Editing a minibinder against a mosquito peptidase

How does a small protein grip a surface where greasy side chains lie among charged ones? Covering nonpolar groups releases ordered water, but covering a charge costs it its hydration. That is the problem posed by this site on a peptidase C1A papain C-terminal domain-containing protein from mosquitoes (Culicidae).

The target sequence, possibly one domain of the protein: LFQAGTCRFNPDLAICNISDWGILPKKEDALAFAVWKIGPVAVSLNAEPKSFQLYQSGIYDSADCDSSKLNHAVLVVGYTPTYWIIKNWWGTWGENGYMRIVRGKNMCGIANYAAYCTIK

The starting binder, 70 residues long: MKITPTYQRQGNRYMFELVVEYDDGTTAEMLALAEVDDDGDIHVDRDPEDTNESVSDERLSAVVKDALRQ

Co-folded model of the target and the binder:
């Protein structure tokens, strides 16, 4: 399991102290740049809408997802020009534990608290 | 043209936001990432999705390195 705000992808190695991680600007372009250059990035987003919780497949794009509420942490592992690929930790939820979520709308607040870290 | 850098540091990395102000008063934003290696050399990357041709890679690198020397 990933901790919120952690830089590690492997839950068995999930140790990252606060001095080893940075917060990205609240811009989806900065998030994409970080994923491209650094690797997967931990983000907080709003996972409370039923449409998010019951997501099965496709590109998630819902007006119900209030971007000002950040209540769940996931890992952004990739992207295209039009969507993000996130890894959640709810088992086989969505696309075998992954979600494609629209890029360009700050959907669910995906860029509002993005953090990465490095291993010394 | 005037370029105003700001940045946030994490360890050996600096995420830059740069505001480019043109002579007509319009602006554009750019992103850059600087990494300082073990020898102290600064490596600057432009956002690969940035299509702003008014700022060369050489100019961007110079602005970033100058800001880090402050």
């Amino acid at each position: 399991l990933f901790q919120a705000g952690t830089c590690r992808f492997n839950p068995d190695l999930a140790i990252c102290n606060i001095s080893d991680w940075g917060i990205l600007p609240k811009k989806e372009d900065a998030l994409a740049f970080a994923v491209w250059k650094i690797g997967p990035v931990a983000v907080s987003l709003n996972a409370e809408p039923k449409s998010f919780q019951l997501y099965q497949s496709g590109i998630y794009d819902s007006a119900d997802c209030d971007s000002s509420k950040l209540n769940h942490a996931v890992l952004v592992v990739g992207y295209t020009p039009t969507y993000w690929i996130i890894k959640n930790w709810w088992g086989t939820w969505g696309e075998n534990g992954y979600m494609r979520i629209v890029r360009g709308k700050n959907m669910c607040g995906i860029a509002n608290y993005a953090a990465y870290c490095t291993i010394k | 043209m005037k370029i105003t850098p700001t940045y946030q540091r994490q360890g050996n990395r600096y995420m830059f936001e740069l505001v480019v102000e043109y002579d007509d008063g319009t602006t554009a934003e750019m992103l850059a990432l600087a990494e300082v290696d073990d020898d102290g050399d600064i490596h600057v990357d432009r956002d690969p999705e940035d299509t702003n041709e008014s700022v060369s890679d050489e100019r961007l690198s110079a602005v970033v390195k100058d800001a880090l020397r402050q």

All structures and effects on binding here are a computer model's judgments, not measurements. Each round edits the binder and is compared with the baseline, the best design so far.

What happens when p.Glu17Met removes a charge from the binder's second strand?

Result: Predicted binding is reduced. Glu17 lies against the target's Pro25 and forms a salt bridge with its Lys27. The variant cannot be placed reliably, but methionine's inability to form that bridge is a likely cause.

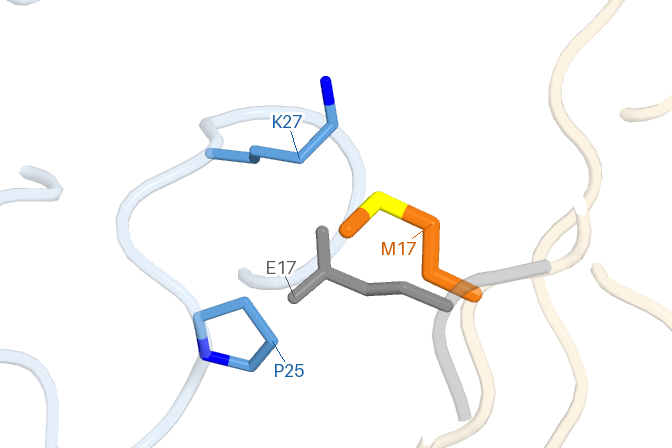
The p.Glu17Met edit, with the old side chain gray, the new one orange, and target Pro25 and Lys27 blue. In every panel, a dashed line is a polar contact in that particular model; some don't hold up in repeat predictions, and the text doesn't count them.

What does a larger side chain do on the third strand, with p.Ala32Leu?

Result: Predicted binding is essentially unchanged. Ala32 only grazes target Phe33, and where the leucine would sit is uncertain. The edit is not kept.

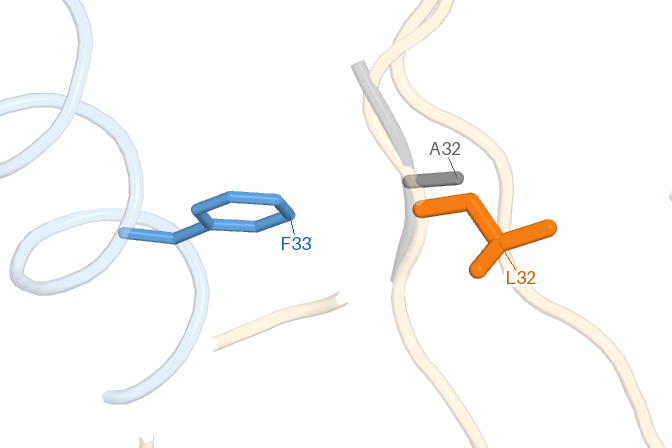
The p.Ala32Leu edit beside target Phe33.

How do p.Arg13His, p.Glu17Met and p.Leu31His fare together?

Result: The combination underperforms in silico. In the baseline, Arg13 touches target Ile38, Glu17 pairs with target Lys27, and Leu31 covers target Asp29, Ala30 and Phe33. No dependable structure emerges, and the Glu17 edit, unfavorable alone, could suffice to explain the loss.

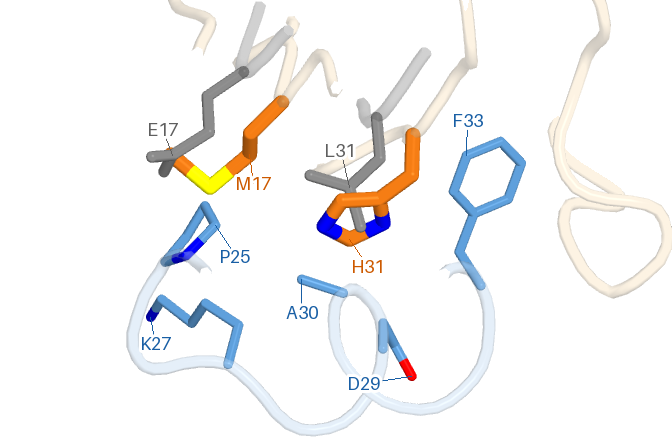
The p.Leu31His and p.Glu17Met edits with target Pro25, Lys27, Asp29, Ala30 and Phe33.

Does trading charge for hydrocarbon matter with p.Glu35Leu?

Result: The variant is predicted to bind about as well, and is set aside. Its geometry is unresolved, but third-strand Glu35 merely brushes target Lys37, so there is probably little to lose.

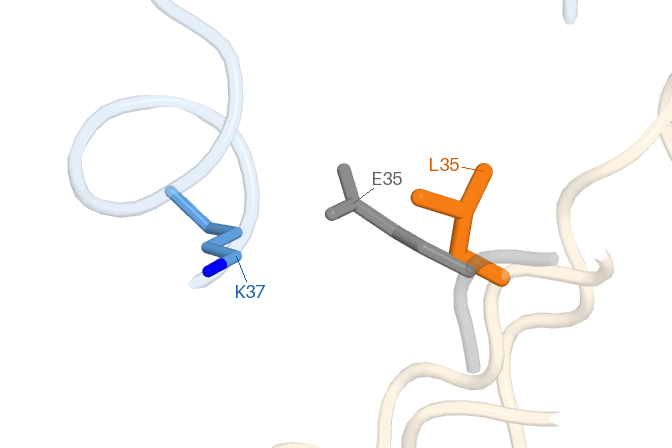
The p.Glu35Leu edit near target Lys37.

What about a similar trade in a loop, p.Asp47Ile?

Result: This is predicted to impair binding. Asp47 rests on target Phe33, a seemingly suitable partner for isoleucine. With no trustworthy placement of the variant, the contacts leave this unexplained.

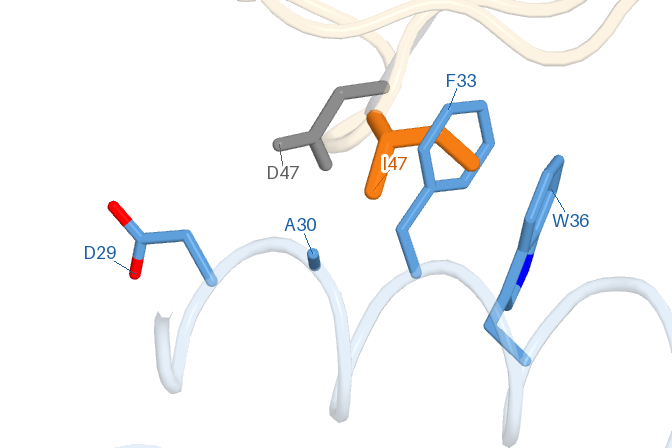
The p.Asp47Ile variant laid onto the earlier pose, with target Asp29, Ala30, Phe33 and Trp36.

How does a branched side chain suit the second strand, with p.Glu17Leu?

Result: The variant is predicted to bind worse. Its contacts are uncertain, but leucine, like methionine, cannot pair with target Lys27, suggesting that the charge matters here.

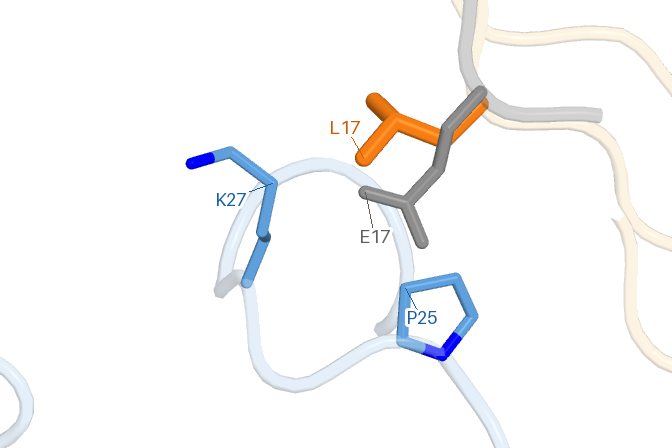
The p.Glu17Leu edit with target Pro25 and Lys27.

What follows from combining p.Gln10Glu, p.Glu35Arg and p.Asp47Glu?

Result: Predicted binding is reduced. Gln10 hydrogen-bonds to the backbone of target Trp21 and touches the target's Trp21, Gly22 and Tyr116, while the other positions meet its Lys37 and Phe33. The new arrangement is unclear, and no single edit can be blamed.

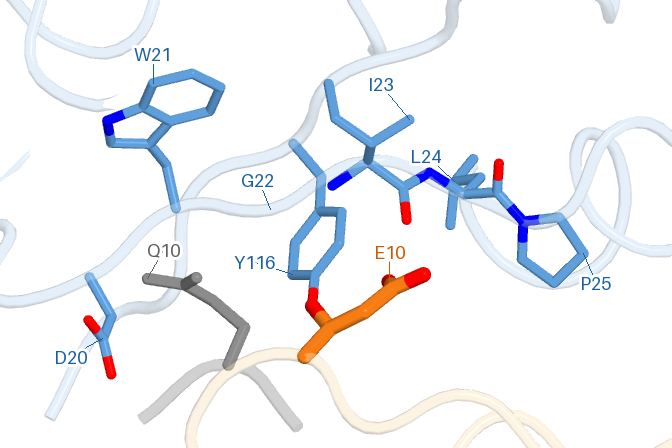
The p.Gln10Glu edit with target Asp20 through Pro25 and Tyr116.

What does p.Arg13His do alone?

Result: It performs about the same in silico, so the starting design remains the baseline. Histidine's placement is unknown, but arginine seems dispensable beside target Ile38.

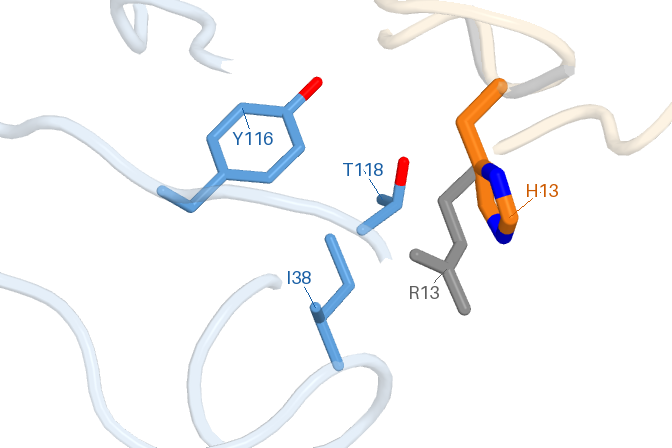
The p.Arg13His edit with target Ile38, Tyr116 and Thr118.

What if p.Gln10Phe puts a ring on the first strand?

Result: Predicted binding is improved, and this becomes the baseline. Phe10 gives up target Trp21, hydrogen bond included, but keeps the target's Gly22 and Tyr116 and reaches its Leu24. Binder Gln8 and Glu17 also gain packing against target Pro25 and Lys27, respectively. The added packing plausibly outweighs the lost bond.

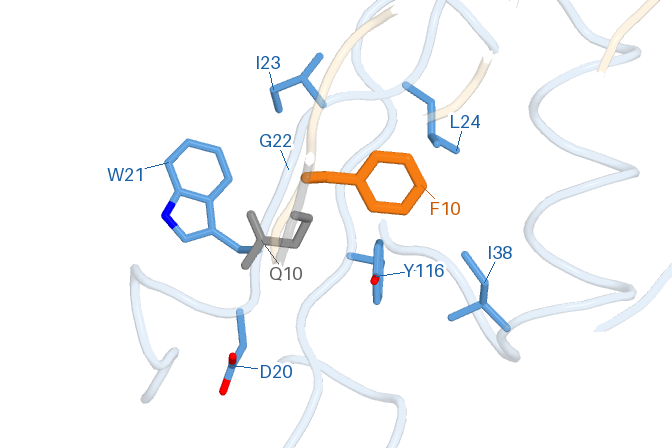
The p.Gln10Phe edit with target Trp21, Gly22, Leu24 and Tyr116.

How does the third strand respond to p.Leu31Thr?

Result: The variant is predicted to bind far worse. Leu31 lies on the target helix at Asp29, Ala30 and Phe33. No reliable complex is found, but threonine, shorter and more polar, probably covers that patch poorly.

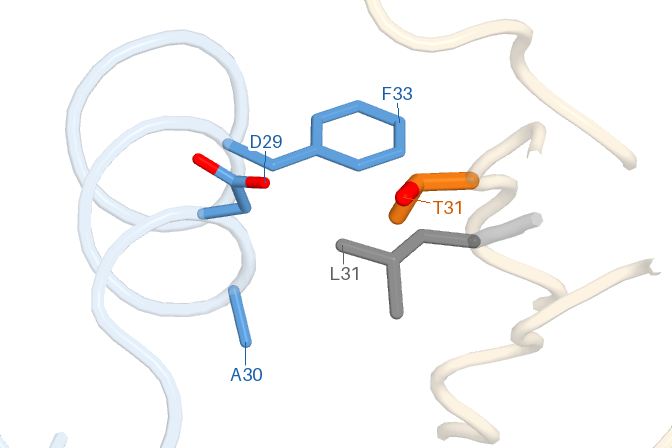
The p.Leu31Thr edit with target Asp29, Ala30 and Phe33.

What comes of p.Phe10Ala, p.Arg13Trp and p.Asp45Ser together?

Result: The trio outperforms the baseline in silico and is carried forward. Ala10 loses target Leu24 but gains a backbone hydrogen bond to target Tyr116. Trp13 keeps target Ile38 and exchanges arginine's hydrogen bond to target Tyr116 for packing on that ring and target Lys37. Ser45, on the fourth strand, replaces a salt bridge to that lysine with a hydrogen bond and touches target Phe33. The recent packing gains of binder Gln8 and Glu17 disappear. Credit cannot be assigned to any one edit.

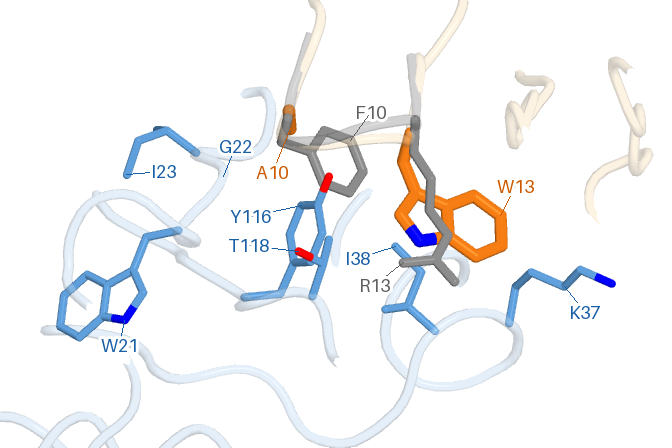
The p.Phe10Ala and p.Arg13Trp edits with target Gly22, Lys37, Ile38 and Tyr116.

What happens when p.Pro48Asn replaces a loop proline?

Result: Predicted binding is reduced. Pro48 touches target Phe33 and Trp36, whereas asparagine keeps only Trp36. Binder Ser45 also loses target Phe33, although binder Glu17 gains target Pro25. Uncovering the phenylalanine may be the cost.

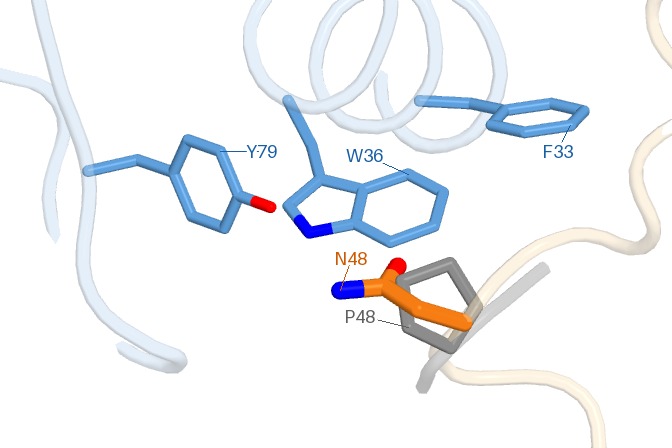
The p.Pro48Asn edit with target Phe33, Trp36 and Tyr79.

What does trimming a second-strand side chain do, with p.Met15Ala?

Result: It is predicted to impair binding severely. Met15 spans target Pro25, Ala30 and Phe33. The variant's position is uncertain, but a lone methyl group would probably leave this nonpolar patch unfilled.

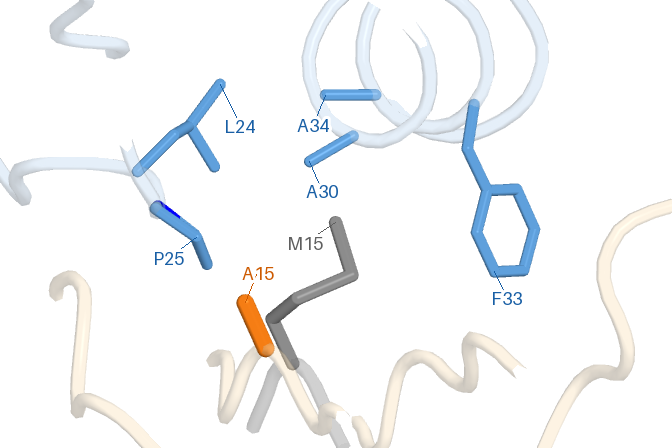
The p.Met15Ala edit with target Leu24, Pro25, Ala30, Phe33 and Ala34.

And a ring at the same position, p.Met15Phe?

Result: Predicted binding is greatly improved, giving a new baseline. Phe15 keeps the target's Pro25 and Ala30, leaves its Phe33, and gains its Leu24 and Ala34. Binder Gln8 regains target Pro25, and binder Asn12 gains packing and a backbone hydrogen bond with target Asp20, while binder Ala10 stops packing against target Tyr116. Together with the alanine result, this suggests that the patch rewards nonpolar bulk.

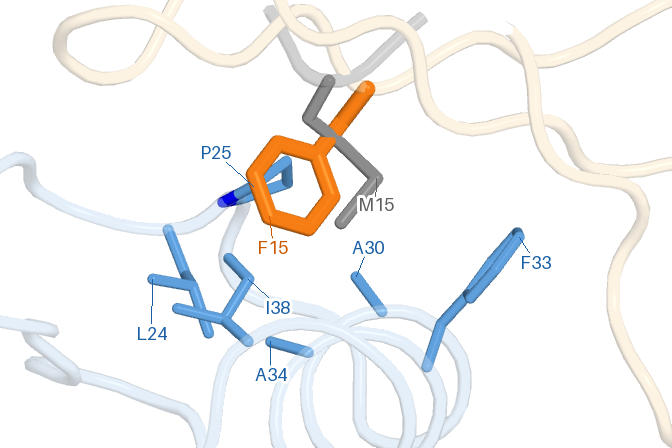
The p.Met15Phe edit with target Leu24, Pro25, Ala30, Phe33, Ala34 and Ile38.

Where do p.Ala10Phe, p.Trp13Tyr and p.Glu53Asp lead?

Result: The variant underperforms badly in silico. Phe10 touches target Tyr116 but loses the backbone hydrogen bond to it. Tyr13 keeps the target's Ile38 and gains its Thr118, but loses its Lys37 and Tyr116. Binder position 53 makes no lasting contact either way. Binder Gln8 and Asn12 lose their recent gains, although Phe15, Glu17 and Leu31 add packing. The edits cannot be separated, and since Phe10 helped earlier, its value may depend on its neighbors.

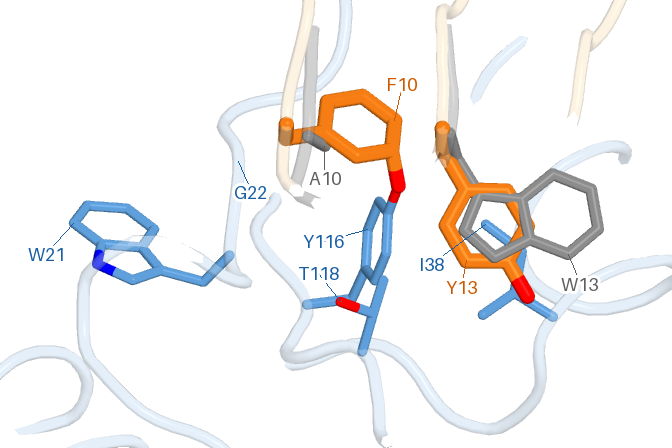
The p.Ala10Phe and p.Trp13Tyr edits, the old binder laid onto the new pose, with target Trp21, Gly22, Ile38, Tyr116 and Thr118.

Does adding a charge to the first strand matter, with p.Gln8Glu?

Result: Predicted binding is about level, and Gln8 stays. Both side chains lean on target Pro25, as their similar shapes would suggest.

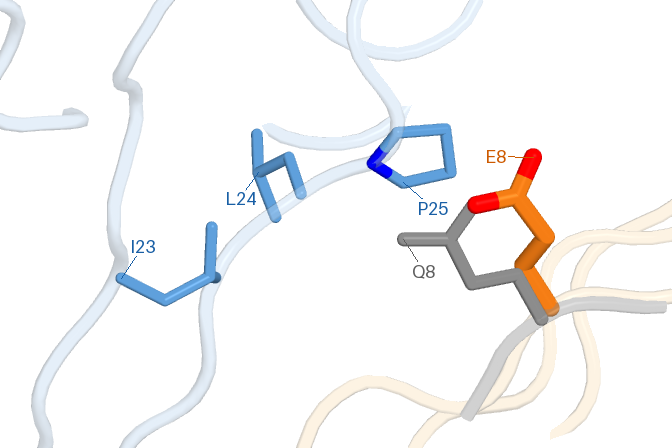
The p.Gln8Glu edit with target Ile23, Leu24 and Pro25.

How does the loop take a small nonpolar residue, with p.Pro48Val?

Result: The variant is predicted to bind worse. Like asparagine, valine keeps target Trp36 and loses target Phe33, so proline's shape or rigidity seems to matter beyond its nonpolar character.

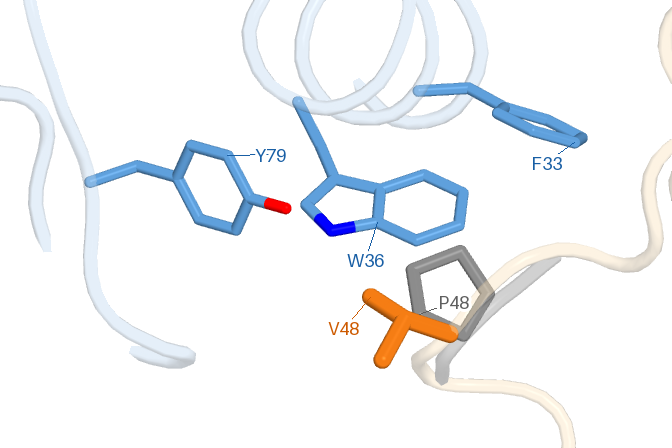
The p.Pro48Val edit with target Phe33, Trp36 and Tyr79.

And a large aromatic there, p.Pro48Trp?

Result: Predicted binding is sharply reduced. Tryptophan keeps target Trp36 and adds packing and a hydrogen bond with target Tyr79, and binder Glu49 is no longer near the like charge of target Asp29. Yet target Phe33 is lost again, which may explain the direction of the change, though not its size.

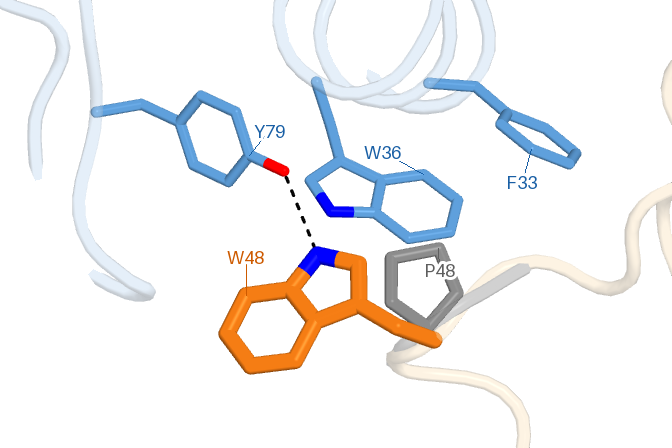
The p.Pro48Trp edit with target Phe33, Trp36 and Tyr79.

The best design carries p.Gln10Ala, p.Arg13Trp, p.Met15Phe and p.Asp45Ser. It is predicted to bind far better than the start, with a confidently modelled interface.

Its sequence: MKITPTYQRAGNWYFFELVVEYDDGTTAEMLALAEVDDDGDIHVSRDPEDTNESVSDERLSAVVKDALRQ

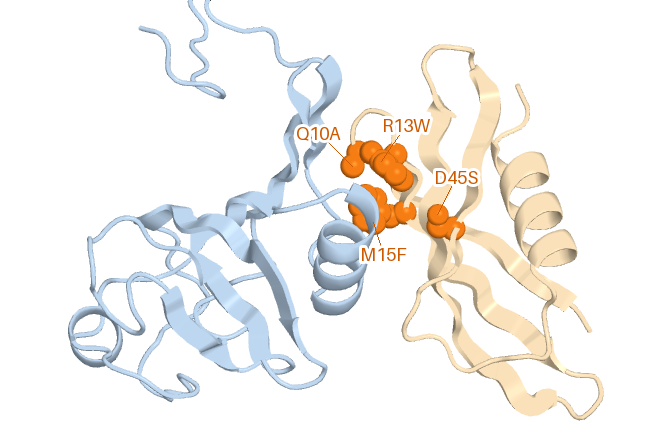
The final complex, with the target pale blue, the binder pale orange, and side chains that differ from the start as orange spheres.

So what does this target want? The predictions favor a nonpolar core: binder Phe15 against target Leu24, Pro25, Ala30 and Ala34, binder Leu31 against target Asp29 and Phe33, and binder Pro48 across target Phe33 and Trp36. Binder Asp47 and the untested Leu33 also cover that phenylalanine. Nearby, they favor an acid at binder position 17 to pair with target Lys27. Small Ala10, broad Trp13 and polar Ser45 are favored as a set, engaging target Tyr116, Ile38 and Lys37.

The predictions argue against shrinking binder position 15, putting a small polar residue at 31, swapping the acids at 17 or 47 for nonpolar side chains, and replacing Pro48, even with a residue that makes new contacts.